# Mutating an antibody Fv against a DUF2007 domain protein

The target, a DUF2007 domain-containing protein from Gammaproteobacteria: MYKTITATYTDKFALENVADELVNKDIPRENFFIDEKTSQVKVMMPESAESEIIDILNRHGPTEVH

The starting antibody Fv: VH: QVQLVESGGGVVQPGRSLRLSCAASGFTFSDYKMHWVRQAPGKGLEWVAVIRPYGNDKSYIESVKGRFTISRDNSKNTLYLQMNSLRVEDTAVYYCALIGFEPDLEGNNWGQGTLVTVSS VL: DVVMTQSPLSLAVTLGQPASISCRSTQSLSIGGILTYLNWFQQRPGQSPRRLIYKASNRASGVPDRFSGSESGTDFTLKISRVEAEDVGLYYCMQYLQTPYTFGQGTKVEIK

Computed backbone of the complex, before any changes:
């Protein structure tokens, strides 16, 4: 079962660093989306990958993770 | 303004070691991934290594793995490249560089380069 | 590895005329349809590289507006609308989406 998690960040270099880590960890590029206007990253993943994705998102200092 | 200044290049024999340094200023160094890029005489640009700001995450081109080590000291705003077991084909100008796209930073996103010559 | 292929490798242009350099990647460089990990660099004779274009189409600070970048799928184009004498040098595209990060072979721009 797939889930979507959204993380919000306060600055633009955090978005670049998150995207770099998602790519470097081989998260399929079609499974995540970066919105510079809202400063958010959305990641779709199977439930089995949820803890890994949350760890990646949290390394970059999000203000919210849903 | 961003400023990057490399040092530590020189002439060495094959099998020897050099350590390159890059002094950074004009930006929040600890927020950005940093790169080494090299250019052999008369040749194109070749990316060598990156060190990311989180957890000292590093990546290298295959030809230098096990021989080169990228590192950083965020308290000193300094990037390093330790080059061991140098080969003739490592001869190049070595640049430190900011290659990320956000925010767009004014100044020199590449250093002036430092020449490493490996010859008998 | 992502391969970046530039064409032409050498370009002779009359002053004041347009120039166009192409770069093709073997894989998509886009994240979520809006972030494109493609930069263009200029290296004047005897100088360090400098960034011209980031995210495929954005001019870096201090770059004249005669430089522009565009993308279509995996094809990328750098255009100089009116070539000036100081535009002589080497131009490189670079992808920095996947390690190993890779440059195109370079395009030498000369005045004829």
């Amino acid at each position: 079962m797939y889930k979507t998690i959204t993380a919000t960040y306060t600055d633009k270099f955090a978005l670049e660093n998150v995207a770099d880590e998602l790519v470097n960890k081989d998260i399929p590029r079609e499974n995540f989306f970066i919105d510079e206007k809202t400063s958010q990253v959305k990641v779709m993943m199977p439930e089995s990958a949820e803890s890994e994705i949350i760890d990646i998102l949290n390394r970059h200092g999000p203000t919210e993770v849903h | 303004q961003v400023q990057l200044v490399e040092s530590g290049g020189g002439v060495v024999q094959p099998g020897r070691s050099l350590r390159l340094s890059c002094a950074a200023s004009g930006f929040t160094f600890s927020d950005y991934k940093m790169h080494w890029v090299r250019q052999a005489p008369g040749k194109g640009l070749e990316w060598v290594a990156v060190i990311r700001p989180y957890g000292n995450d590093k990546s290298y081109i295959e030809s230098v793995k096990g021989r080169f080590t990228i590192s950083r000291d965020n308290s000193k705003n300094t990037l390093y490249l330790q080059m061991n077991s140098l080969r003739v084909e490592d001869t190049a100008v070595y640049y430190c560089a900011l290659i990320g796209f956000e925010p767009d930073l004014e100044g020199n996103n590449w250093g002036q380069g430092t020449l490493v010559t490996v010859s008998s | 590895d992502v391969v970046m292929t530039q064409s032409p490798l050498s370009l002779a242009v009359t002053l004041g005329q347009p120039a166009s350099i192409s770069c093709r990647s073997t894989q998509s460089l886009s994240i979520g349809g809006i972030l494109t990990y493609l930069n263009w660099f200029q290296q004047r004779p005897g100088q360090s590289p400098r960034r011209l274009i980031y995210k495929a189409s954005n001019r870096a600070s201090g770059v004249p507006d005669r430089f522009s970048g565009s993308e279509s799928g995996t094809d990328f184009t750098l255009k100089i609308s009116r070539v000036e004498a100081e535009d002589v040098g080497l131009y490189y595209c670079m992808q920095y989406l996947q390690t190993p990060y890779t440059f195109g072979q370079g395009t030498k721009v000369e005045i004829k």

The site spanned a helical stretch of the target from Lys12 to Lys25, a strand carrying Phe32 to Ile34, and nearby residues including Asp26, Arg29, Glu36 and His60. Antibody residues are labelled VH or VL and numbered sequentially along each chain; residues without a label belong to the target.

All structures and changes in binding described here were computed, and none was measured. Each variant was compared with the template, the best design up to that point.

## VL Y37F

VL Tyr37, in CDR-L1, lay at the edge of Glu16 and Ala19. Removing its hydroxyl was predicted to stabilize the complex, and this variant became the template. Phenylalanine made the same faint contacts, while VH Arg52 gained a hydrogen bond to Asn24 and VH Glu102 stopped packing against Lys12. The contacts offered no clear explanation for the gain.

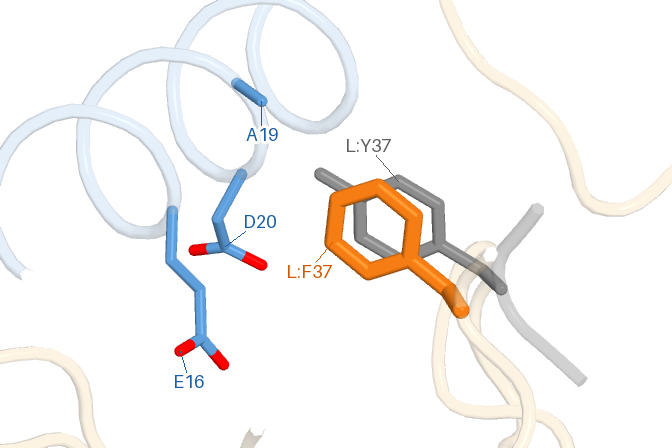
VL Y37F near Glu16, Ala19 and Asp20, with the old side chain in gray, the new one in orange and target residues in blue. These views use one predicted model apiece and draw its polar contacts as dashes; the discussion ignores those that don't recur across predictions.

## VL Q98R

In CDR-L3, VL Gln98 hydrogen-bonded to Arg29. With arginine in its place, computed binding went up, and the mutation was carried forward. The new side chain gave up that bond and only brushed Val23 and Asp26, while VH Arg52 lost its hydrogen bond to Asn24. A positive charge near the acidic Asp26 was a plausible source of the benefit.

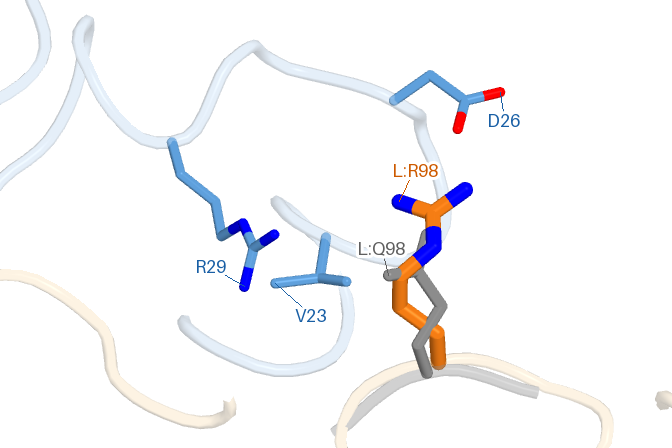
VL Q98R with Val23, Asp26 and Arg29.

## VH G100F

VH Gly100, in CDR-H3, grazed Glu16. A phenylalanine there left the ranking about level, so the template stayed. Despite its size, the ring also did no more than graze Glu16, and VH Asp57 lost a salt bridge to Lys25. The position apparently had room for a ring but little for it to grip.

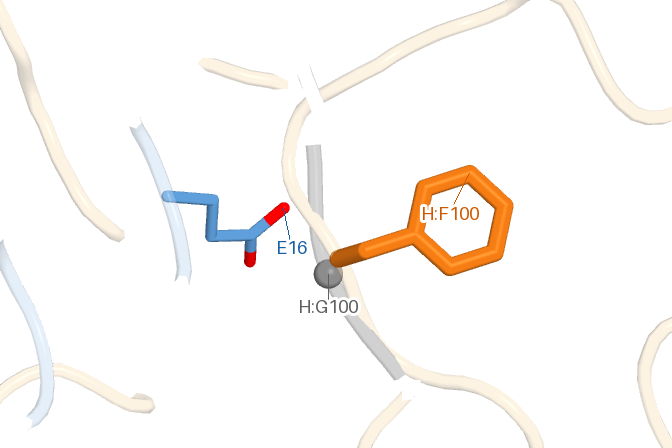
VH G100F beside Glu16.

## VH Y54F

VH Tyr54, in CDR-H2, hydrogen-bonded to Asp20 and the backbone of Glu21, and rested against Glu21 and His60. The phenylalanine variant ranked worse. Both hydrogen bonds vanished and the ring leaned on Arg59 instead, while VH Lys33 and VH Arg52 lost packing with Asp20 and Asn24, respectively. The hydroxyl probably held the ring in place and helped seat its neighbours.

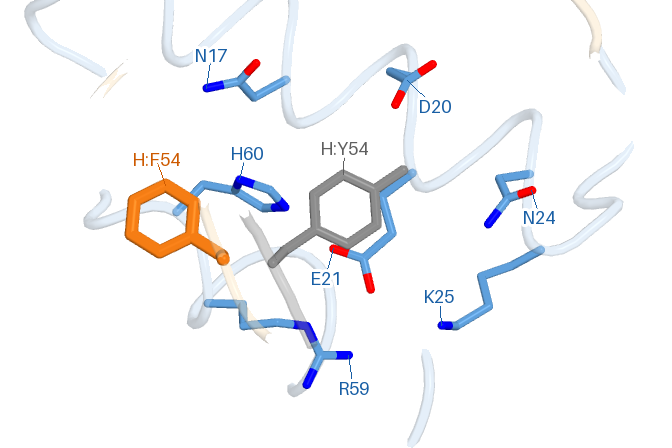
VH Y54F with Asp20, Glu21, Arg59 and His60 among the surrounding residues.

## VL L35N

VL Leu35, in CDR-L1, lay against Ile34 and Glu36. Exchanging it for the polar asparagine made no appreciable difference to the prediction, and leucine was retained. Asparagine kept only a light touch on both residues, which suggested that this packing contributed little.

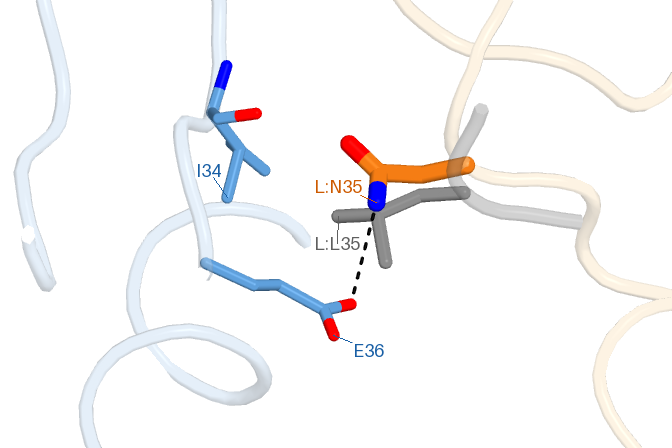
VL L35N next to Ile34 and Glu36.

## VH F101L

VH Phe101, in CDR-H3, packed against Glu16 and formed a backbone hydrogen bond with it. Leucine came out behind in the prediction. It scarcely reached Glu16, and the hydrogen bond was gone. Across the interface, Arg29 gained hydrogen bonds from CDR-L1 but lost its packing with VL Leu97. A flat ring seemed to fit the helix better than a branched aliphatic side chain.

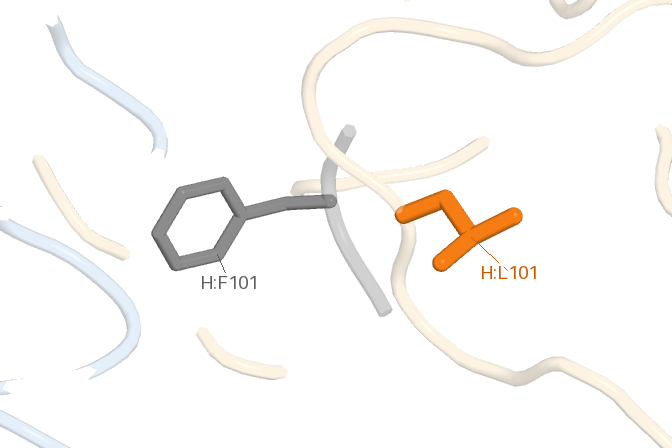
VH F101L, with the old binder laid onto the new pose and no target residue close enough to draw.

## VH S59K

VH Ser59, in CDR-H2, made marginal contact with Asn24. Replacing it with lysine ranked far worse. The variant could not be placed on the target with confidence, so its contacts could not be read and the cause remained uncertain.

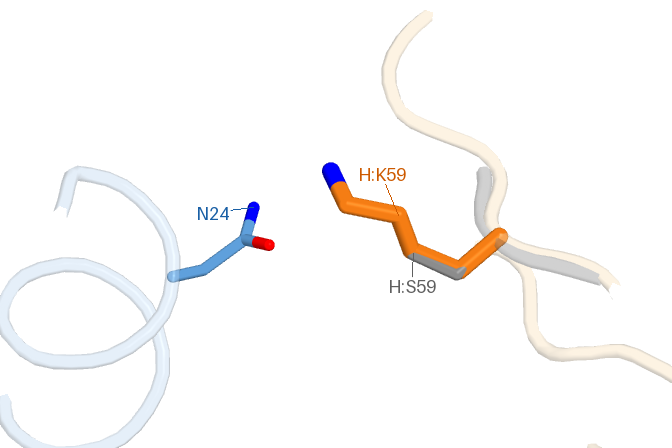
VH S59K near Asn24, with the variant laid onto the earlier design's pose.

## VH S59Q

The same serine at the fringe of Asn24 was next changed to glutamine. The predicted effect was strongly negative, and again no reliable binding arrangement emerged. Because glutamine is neutral, charge alone could not account for both results. Side-chain length was the likelier problem, although no trustworthy structure confirmed it.

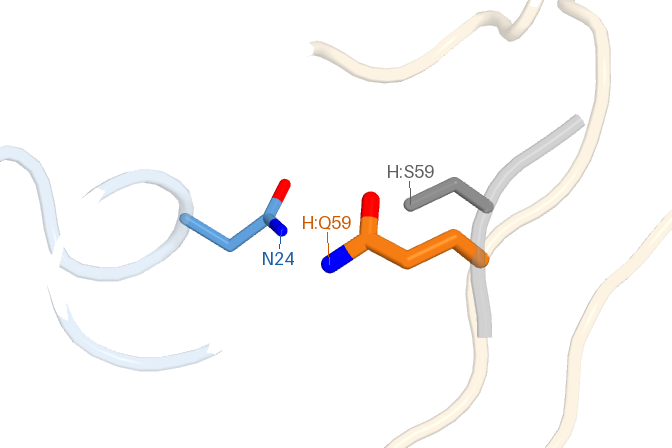
VH S59Q near Asn24.

## VH F101Y

This mutation added a hydroxyl to VH Phe101, whose contacts were with Glu16. The variant came out ahead in the prediction and became the template. Tyrosine kept the packing and backbone hydrogen bond at Glu16, extended the packing to Phe13 and Asn17, and hydrogen-bonded to Asn17. A ring with a polar tip appeared well matched to this mixed aromatic and polar face of the helix.

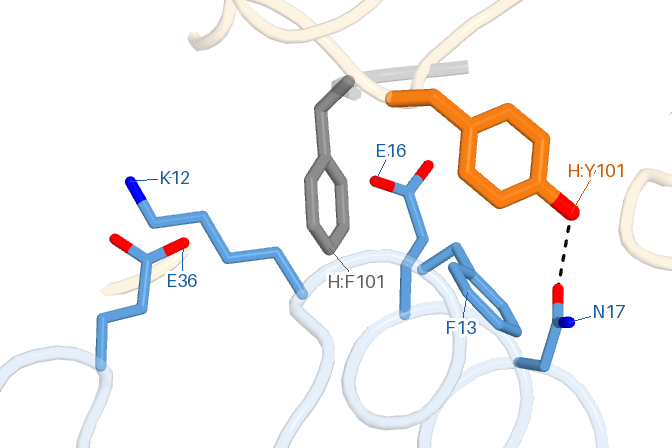
VH F101Y with Lys12, Phe13, Glu16, Asn17 and Glu36.

## VH D57G

VH Asp57, in CDR-H2, hydrogen-bonded to Asn24. When glycine replaced it, computed binding fell steeply. The position no longer held any consistent contact with the target, and added packing between VH Arg52 and Asp20 did not compensate. The lost hydrogen bond probably mattered, and glycine may also have loosened the loop.

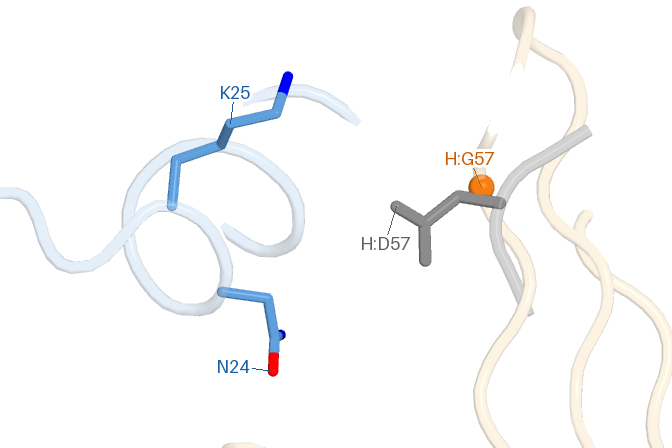
VH D57G with Asn24 and Lys25.

## VL I31L

VL Ile31, in CDR-L1, sat against Phe32. Its isomer leucine ranked about the same and was not adopted. Leucine reached Val23 and Arg29 as well as Phe32, so touching more residues did not in itself improve the prediction. Either hydrophobic shape seemed adequate here.

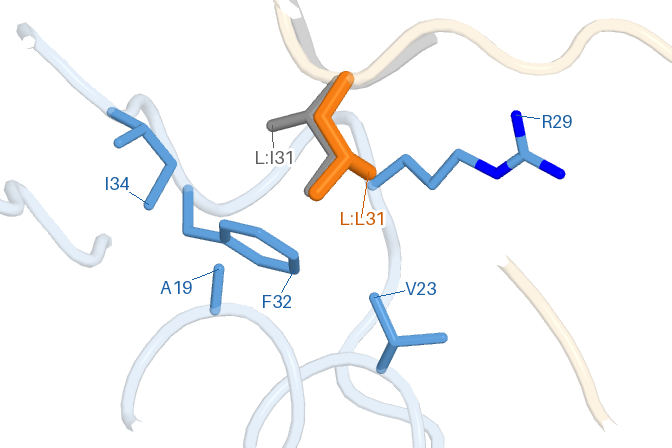
VL I31L with Ala19, Val23, Arg29, Phe32 and Ile34.

## VH Y101R

VH Tyr101 covered Phe13, Glu16 and Asn17, with hydrogen bonds to the last two. Arginine was predicted to destabilize the complex severely. It formed a salt bridge with Glu16 but lost all of the tyrosine's packing and hydrogen bonds. An ion pair, which must compete with water, was apparently a poor trade for the fitted ring.

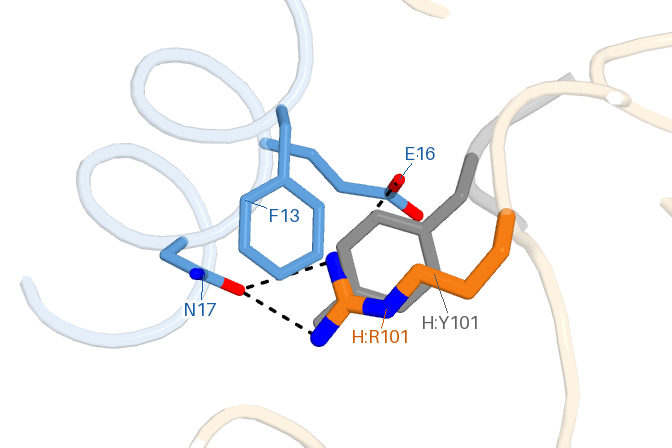
VH Y101R with Phe13, Glu16 and Asn17.

## VH Y54W

VH Tyr54, hydrogen-bonded to Asp20 and the Glu21 backbone and close against His60, was enlarged to tryptophan. The predicted effect was negative. The indole spread over Asn17, Asp20, Glu21, Arg59 and His60 but made neither hydrogen bond. Asn24 also lost its bond to VH Asp57, gaining one to VL Thr99. As with phenylalanine, ring packing did not seem to make up for the missing hydroxyl.

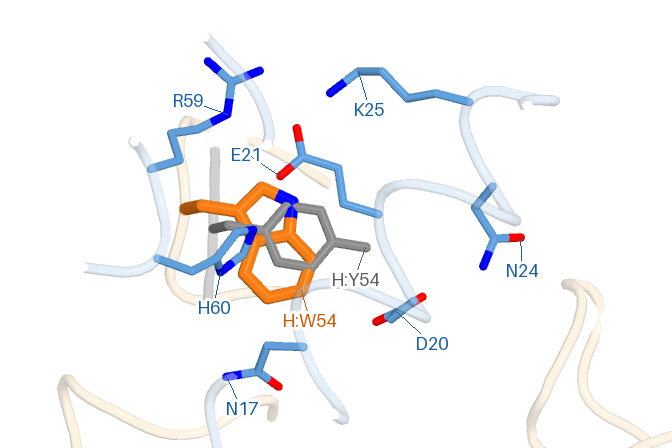
VH Y54W with Asn17, Asp20, Glu21, Arg59 and His60 among the surrounding residues.

## VH I99W

VH Ile99, in CDR-H3, had only glancing contact with Glu16. The tryptophan variant fell far behind in the prediction. The large ring found no stable partner on the target, and Asn17 lost both its hydrogen bond to the VH Asp31 backbone and its packing with VH Tyr101. The added bulk may have displaced these neighbouring residues.

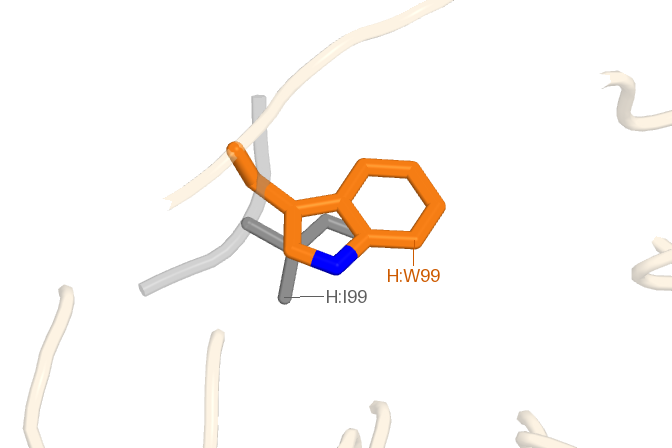
VH I99W, with no target residue close enough to draw.

## VH Y101T

VH Tyr101, with its hold on Phe13, Glu16 and Asn17, was shortened to threonine. Computed binding went down sharply. Threonine just skimmed Glu16, and a new contact between VL Ile34 and Asp35 did not offset the loss. A hydroxyl was evidently of little use without the ring's reach and surface.

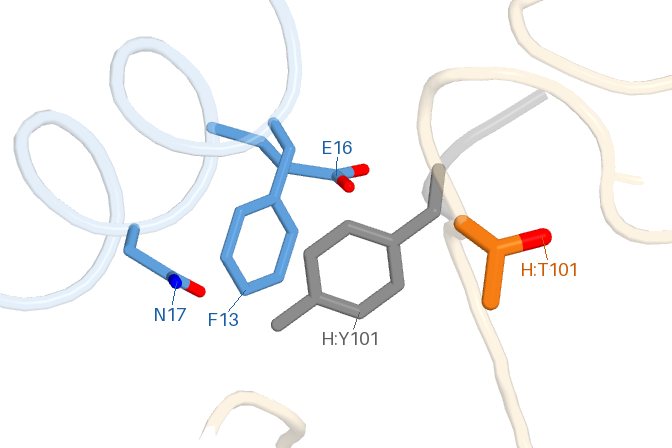
VH Y101T with Phe13, Glu16 and Asn17.

## VH G100N

VH Gly100, lightly in touch with Glu16, was changed to asparagine. This variant ranked much worse. Asparagine added no real contact, and the adjacent VH Tyr101 lost its hold on Phe13 and Asn17, which may explain the drop. Size alone was an unlikely cause, since the larger phenylalanine had been tolerated, although that was before VH Tyr101 was introduced.

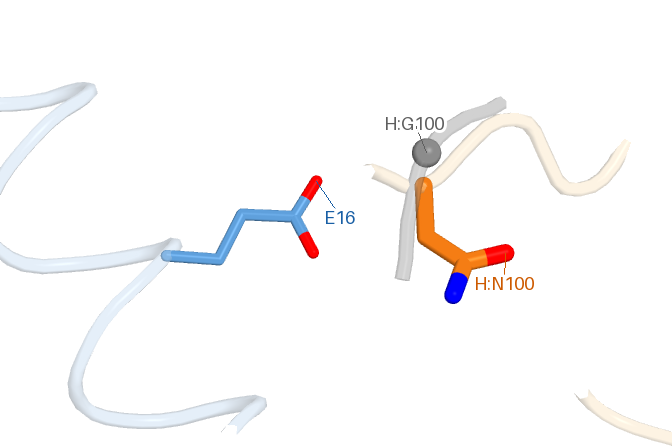
VH G100N beside Glu16.

## The final design

The best design overall combined VL Y37F, VL Q98R and VH F101Y: VH: QVQLVESGGGVVQPGRSLRLSCAASGFTFSDYKMHWVRQAPGKGLEWVAVIRPYGNDKSYIESVKGRFTISRDNSKNTLYLQMNSLRVEDTAVYYCALIGYEPDLEGNNWGQGTLVTVSS VL: DVVMTQSPLSLAVTLGQPASISCRSTQSLSIGGILTFLNWFQQRPGQSPRRLIYKASNRASGVPDRFSGSESGTDFTLKISRVEAEDVGLYYCMQYLRTPYTFGQGTKVEIK

It ranked far better than the starting Fv, and its interface was predicted with confidence. In this model VL Arg98 formed a salt bridge with Asp26, supporting the idea that its charge suited the site.

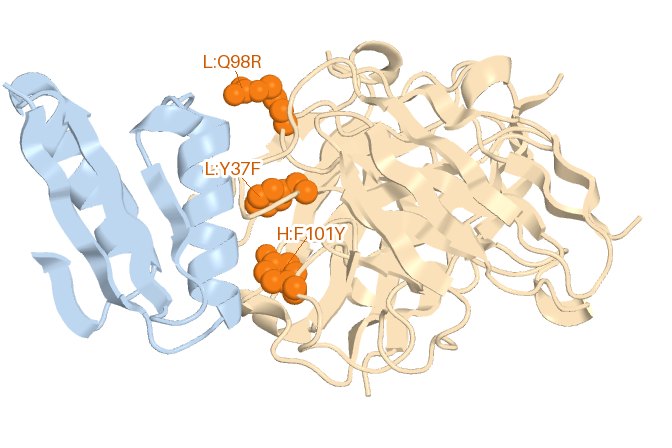
The final complex, with the target in pale blue, the binder in pale orange and side chains that differ from the start as orange spheres.

## What the predictions favor against this target

The predictions favored two tyrosines on the target's helix, each supplying packing and hydrogen bonds: VH Tyr101 against Phe13, Glu16 and Asn17, and VH Tyr54 against Asp20, Glu21 and His60. They also favored VH Asp57 as a partner for Asn24. Asp20 was further held by salt bridges from VH Lys33 and VH Arg52 and a hydrogen bond from VL Tyr101, though these residues were never varied.

On the light chain, the preferred residues were arginine at VL 98, near Asp26, and phenylalanine at VL 37. The contacts with the target's strand were more forgiving, accepting isoleucine or leucine at VL 31 and leucine or asparagine at VL 35.

The changes to avoid, according to the predictions, were replacing either anchoring tyrosine, removing the VH Asp57 side chain, lengthening VH Ser59, and placing tryptophan at VH 99 or asparagine at VH 100. Those last three positions made little contact with the target, yet changes there could carry a heavy predicted cost.